Researcher: The target is a DUF1971 domain-containing protein from an unclassified Symbiopectobacterium, possibly just one domain: MMISIPENYIHKYASTFWSHDSLPELVLGIHASKPGVYGSLSVMQGAVSYQVFSAADAPMPDSETRIEAGAFWVMTPDQWQRIAPLTEDSYFMIDFFADPEVKLQGFGLNKVLNVVERGIE

The starting binder is a nanobody, numbered sequentially rather than by an antibody scheme: QVQLQESGGGLVQAGGSLRLSCAGSGRTSGILAMAWFRQAPGKEREFVSSIHRITDETVYRDSVKGRFTIARDNAANAVYLQMNSLKPEDTAVYYCAAFDVRPQYTYWGQGTQVTVSS

Where does it sit?

Modeller: Mostly on the target's strands, around M44, F72, M93, D95 and F97, and on loop residues including F17. All structures and outcomes here are computed, not measured.

Researcher: What does L32H+T106L do? Binder L32, in CDR1, lies against target D95 and F97, while T106, in CDR3, hydrogen-bonds to target G70's backbone.

Modeller: It is predicted to be strongly beneficial and becomes the best design so far. H32 hydrogen-bonds to target D95, and L106 reaches target F72. A polar partner for the acid and a nonpolar one for the ring both make sense, but their contributions are inseparable.

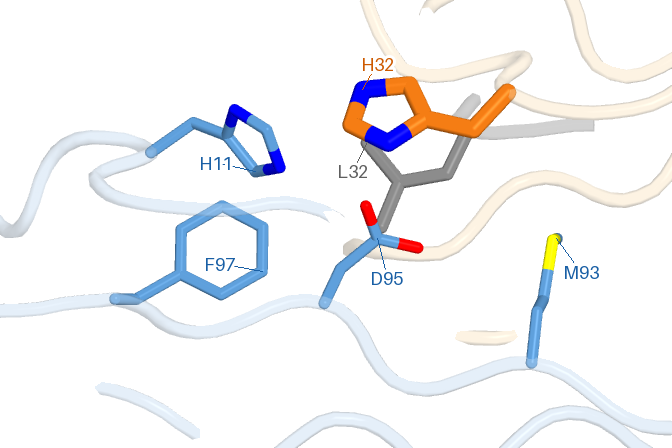
L32H near target H11, D95 and F97, with the old side chain gray, the new orange and the target blue. In every panel, a dashed line is a polar contact in that particular model; some don't hold up in repeat predictions, and the text doesn't count them.

Researcher: And I31V+A33I? Binder I31 has no lasting contact, and A33 touches target F17 and M93.

Modeller: The pair is predicted to be deleterious. I33 keeps the same partners and V31 finds none. Contacts shift elsewhere without clearly explaining the loss.

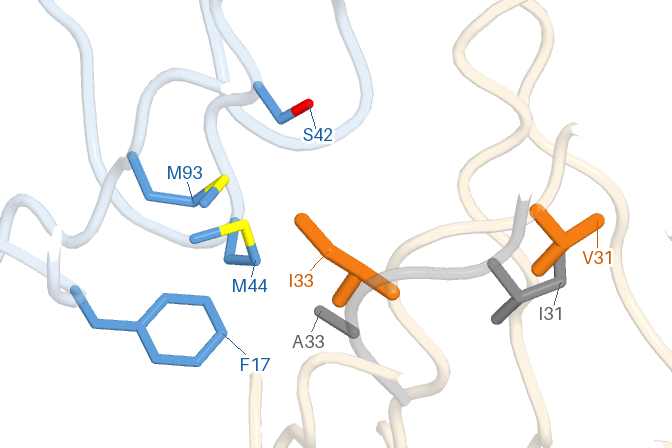
A33I and I31V, with target F17, M44 and M93.

Researcher: What about F99H+V101L+L106P in CDR3? F99 meets target M44 and F72, V101 target S40, D95 and F97, and L106 target G70 and F72.

Modeller: This is predicted to be strongly deleterious, with no reliable placement of the binder. A more polar ring or a backbone-constraining proline could disturb the loop's fit.

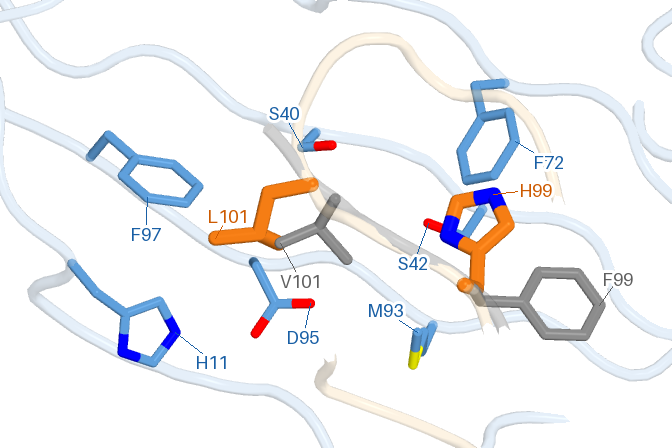
F99H and V101L laid onto the earlier pose, near target S40, F72 and F97.

Researcher: I54L+Q104S? Binder I54 touches target A14. Q104 rests on target F72 and hydrogen-bonds to S40 and the W73 backbone.

Modeller: The variant is predicted to be deleterious. L54 only grazes the target. S104 keeps the S40 bond but loses the W73 bond, probably for lack of reach.

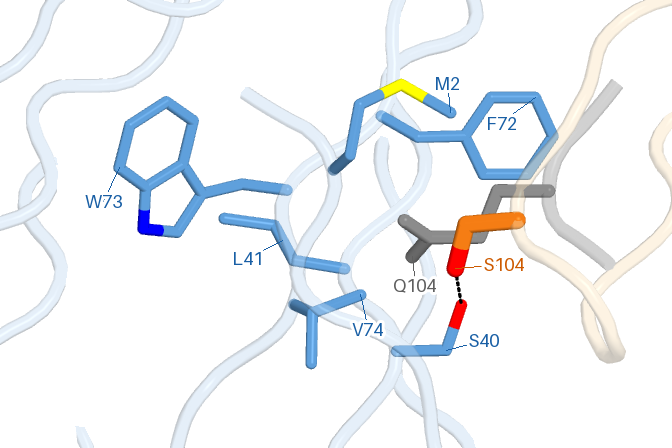
Q104S beside target S40, F72 and W73.

Researcher: T55S+F99M? Binder T55 contacts target T16, and F99 sits against target M44 and F72.

Modeller: Together they are predicted to be strongly deleterious, leaving the pose uncertain. Flexible methionine may substitute poorly for a flat ring, though T55S could contribute.

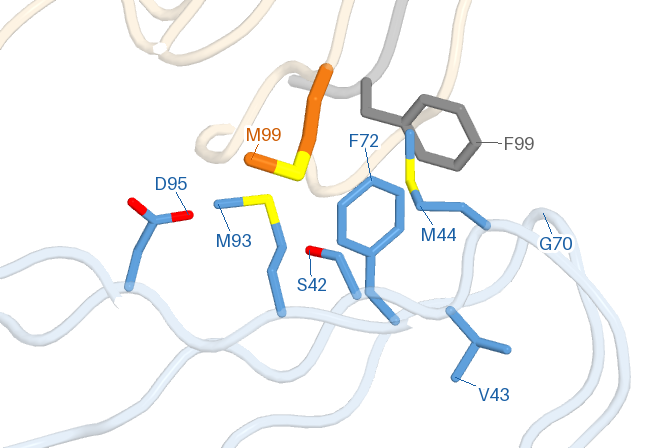
F99M near target M44, G70 and F72.

Researcher: How does I51L+E57Y fare? In CDR2, I51 brushes target F17, while E57 contacts it and hydrogen-bonds to its backbone.

Modeller: It is predicted to be markedly deleterious. L51 loses touch, and Y57 lies on target T16 and F17 without the hydrogen bond. Losing that carboxylate anchor is a plausible cause.

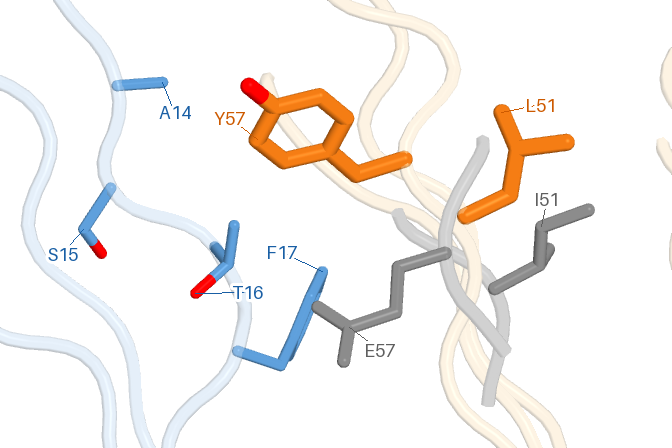
E57Y and I51L by target T16 and F17.

Researcher: F99L+Q104F? Both binder residues touch target F72, and Q104 bonds to target S40 and W73.

Modeller: The effect is predicted to be strongly deleterious, and no dependable pose emerges. Phenylalanine cannot make glutamine's side-chain hydrogen bonds, and leucine lacks the ring, so either could matter.

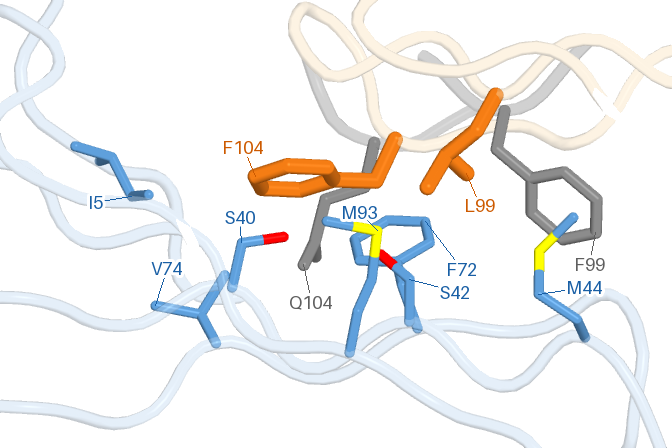
Q104F and F99L near target S40, M44 and F72.

Researcher: S50N+D100T? Binder S50 sits against target F17, and D100 skims target F72.

Modeller: This pair is predicted to be highly deleterious, with the binder's position unresolved. Perhaps asparagine is too large beside target F17.

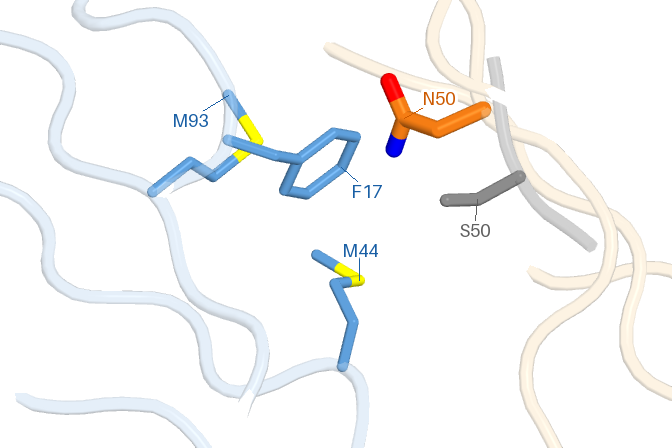
S50N with target F17, M44 and M93.

Researcher: A33I+D56G+E57D? Binder A33 touches target F17 and M93, D56 has no regular partner, and E57 bonds to target F17's backbone.

Modeller: The combination is predicted to be beneficial, making it the best design so far. I33 additionally reaches target M44, while D57 retains the bond and touches target T16. Fuller hydrophobic packing may help, but A33I was also in a deleterious pair, so context seems to matter.

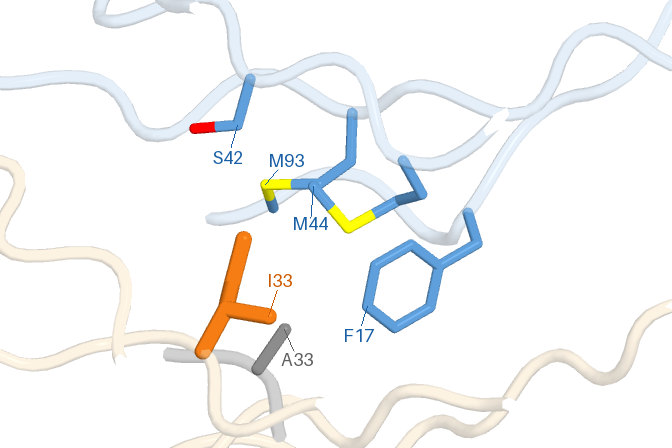
A33I among target F17, M44 and M93.

Researcher: F99L+Q104L+Y105L? Binder F99 now touches target S42, M44, G70 and F72. Q104 bonds to target S40 and W73, and Y105 grazes target F72.

Modeller: These are predicted to be strongly deleterious, giving no trustworthy pose. Leucines supply neither rings nor side-chain hydrogen bonds, which this surface may need.

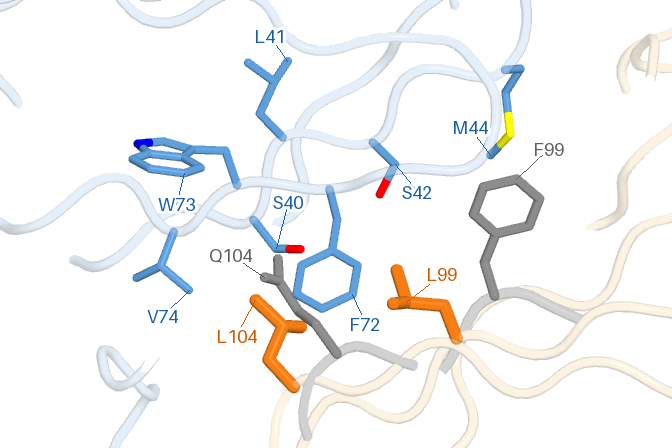
Q104L and F99L near target S40, M44, F72 and W73.

Researcher: H32K+S50W+Q104A? Binder H32 bonds to target D95, S50 touches target F17, and Q104 bonds to target S40 and W73.

Modeller: The variant is predicted to be severely deleterious and cannot be placed with confidence. Tryptophan may crowd target F17, and alanine removes the bonding amide, but no single cause stands out.

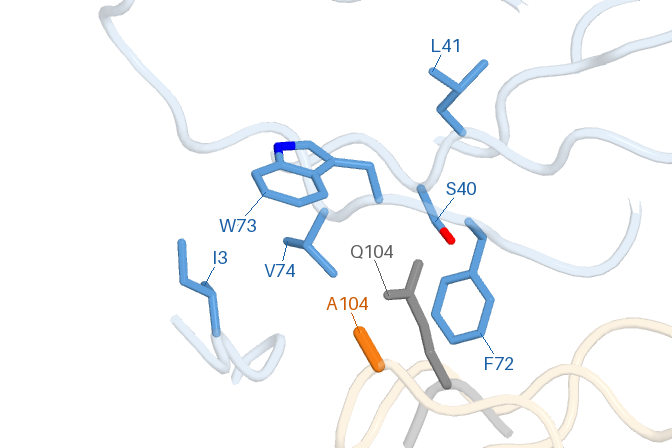
Q104A near target S40, F72 and W73.

Researcher: I31V+P103R? Neither binder residue has a consistent target contact.

Modeller: The pair is predicted to be beneficial and is carried forward as the best design so far. Neither new residue gains a partner, although binder V101 adds target D95 and Q104 adds target V74. Removing proline might let CDR3 settle differently, but direct contacts offer no explanation.

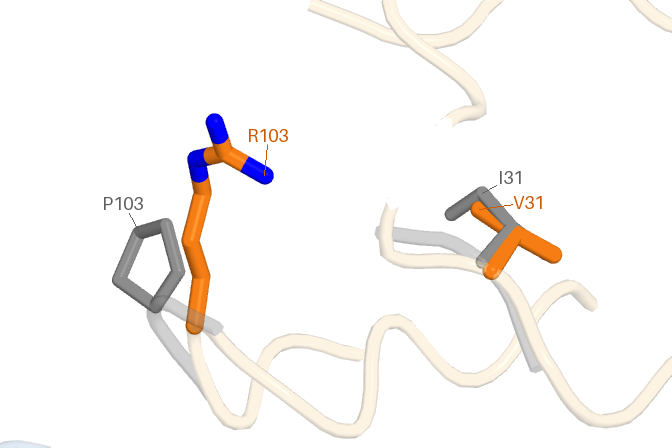
I31V and P103R, with no target residue close enough to draw.

Researcher: H52D+Y105F? Binder H52 touches target A14, F17 and M93 and hydrogen-bonds to D95. Y105 brushes target F72.

Modeller: This is predicted to be strongly deleterious. D52 keeps only target F17, while F105 remains marginal. The likely problem is replacing a bonding ring with a negative charge near target D95.

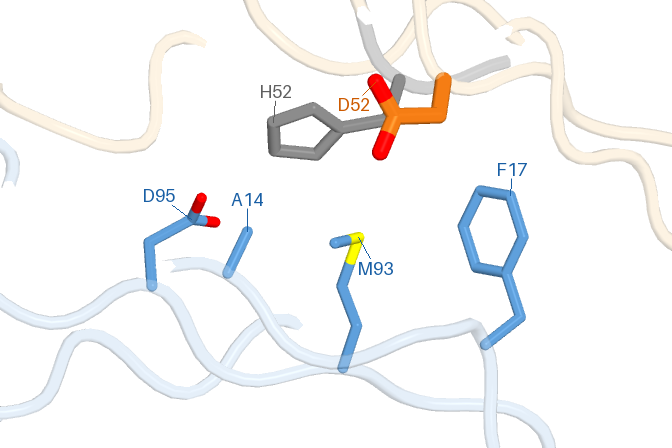
H52D with target F17, M93 and D95.

Researcher: H52N+F99M? Binder H52 has those same partners, and F99 touches target M44, G70 and F72.

Modeller: It too is predicted to be strongly deleterious. N52 makes only faint contact, M99 loses target G70, and neither binder position 32 nor 52 bonds to target D95. Avoiding negative charge is apparently insufficient, though F99M confounds the comparison.

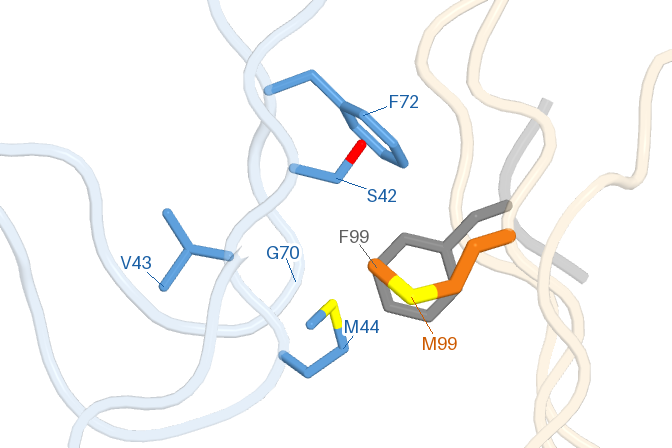
F99M beside target M44, G70 and F72.

Researcher: S50E+T55V? Binder S50 touches target F17, and T55 skims target A14.

Modeller: The outcome is predicted to be strongly deleterious. E50 reaches target M44 and V55 settles on target A14, but binder F47 loses target M44 and Y91. A larger, charged residue probably suits this hydrophobic patch poorly.

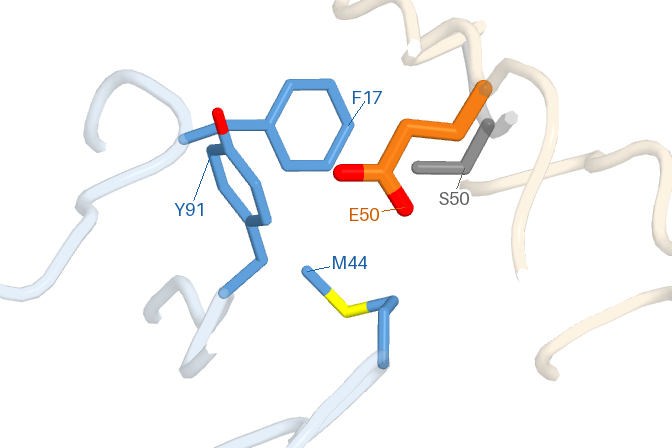
S50E near target F17, M44 and Y91.

Researcher: D57E+D100F? Binder D57 touches target T16 and bonds to F17's backbone, while D100 grazes target F72.

Modeller: They are predicted to be deleterious. E57 preserves those contacts and F100 stays peripheral. Binder H32 and Q104 lose their bonds to target D95 and W73, respectively, which may outweigh a new salt bridge from binder R103 to target E7.

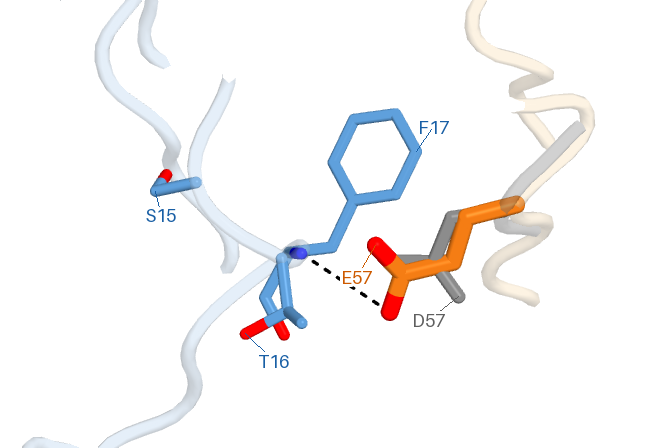
D57E beside target T16 and F17.

Researcher: I51A+Y105F? Binder I51 only brushes target F17, as Y105 does target F72.

Modeller: This is predicted to be neutral, so the best design so far stands. Both contacts stay faint. The tolerance of Y105F points to H52D as the main problem in their earlier pairing.

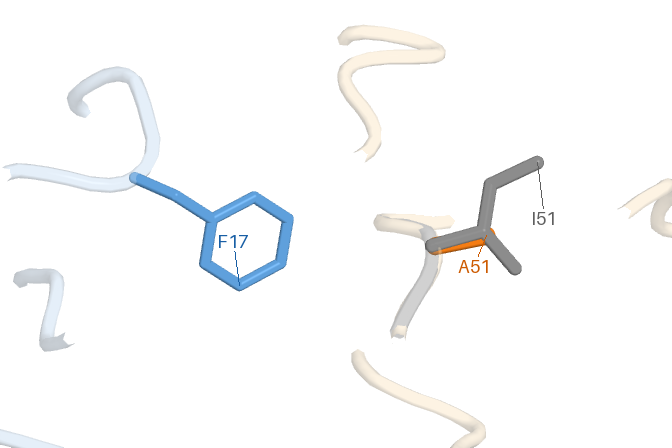
I51A with target F17.

Researcher: H32G+T58S? Binder H32 touches target H11 and F97 and bonds to D95. T58 skims target F17.

Modeller: The pair is predicted to be neutral and is not kept. G32 loses all steady contact, and S58 stays marginal. H32 therefore looks dispensable here, perhaps because binder H52 also bonds to target D95.

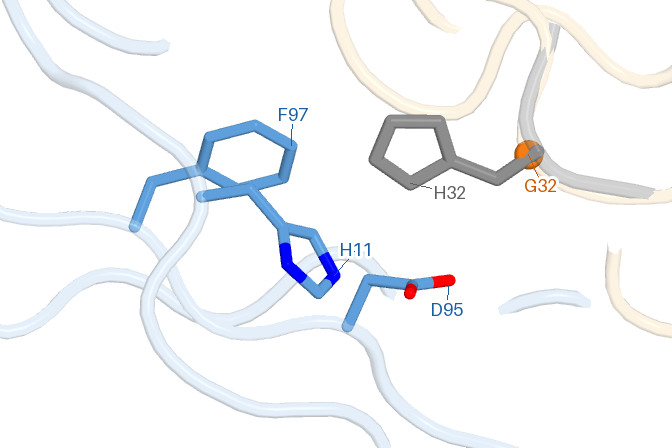
H32G near target H11, D95 and F97.

Researcher: D100I+R102L? Binder D100 grazes target F72. R102 touches target F97 and bonds to the backbone of P6 and Y9.

Modeller: This variant is predicted to be neutral and is also set aside. I100 remains peripheral, while L102 lies against target I5, E7 and F97. That packing may offset the lost hydrogen bonds.

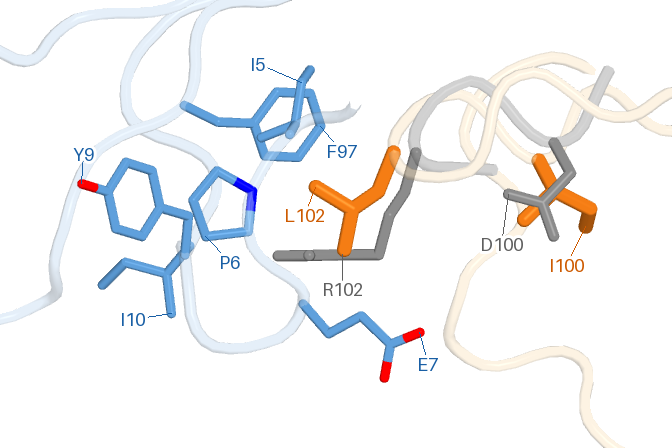
R102L and D100I, with target I5, E7, Y9 and F97.

Researcher: Which design is best overall?

Modeller: The one carrying I31V+L32H+A33I+D56G+E57D+P103R+T106L, with a confidently modelled interface and a large predicted gain over the start: QVQLQESGGGLVQAGGSLRLSCAGSGRTSGVHIMAWFRQAPGKEREFVSSIHRITGDTVYRDSVKGRFTIARDNAANAVYLQMNSLKPEDTAVYYCAAFDVRRQYLYWGQGTQVTVSS

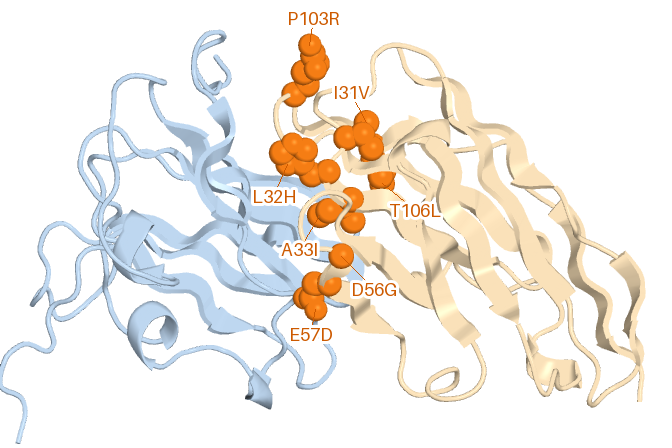
The final complex, with the target pale blue, the binder pale orange and side chains that differ from the start as orange spheres.

Researcher: What does this target want from a binder?

Modeller: The predictions favor an aromatic ring at binder position 99 against target M44 and F72, and glutamine at 104 bridging target S40 and W73. In CDR2, they favor histidine at 52 beside target M93 and D95, a small residue at 50, and a carboxylate at 57 for target F17's backbone. Hydrophobic binder residues at 33, 47 and 106 complete the packing, while 32, 51, 102 and 105 tolerate some change.

They argue against bulk or charge at 50, an acid at 52, and giving up F99's ring or Q104's amide. Because substitutions always came in groups, each of these preferences remains an inference.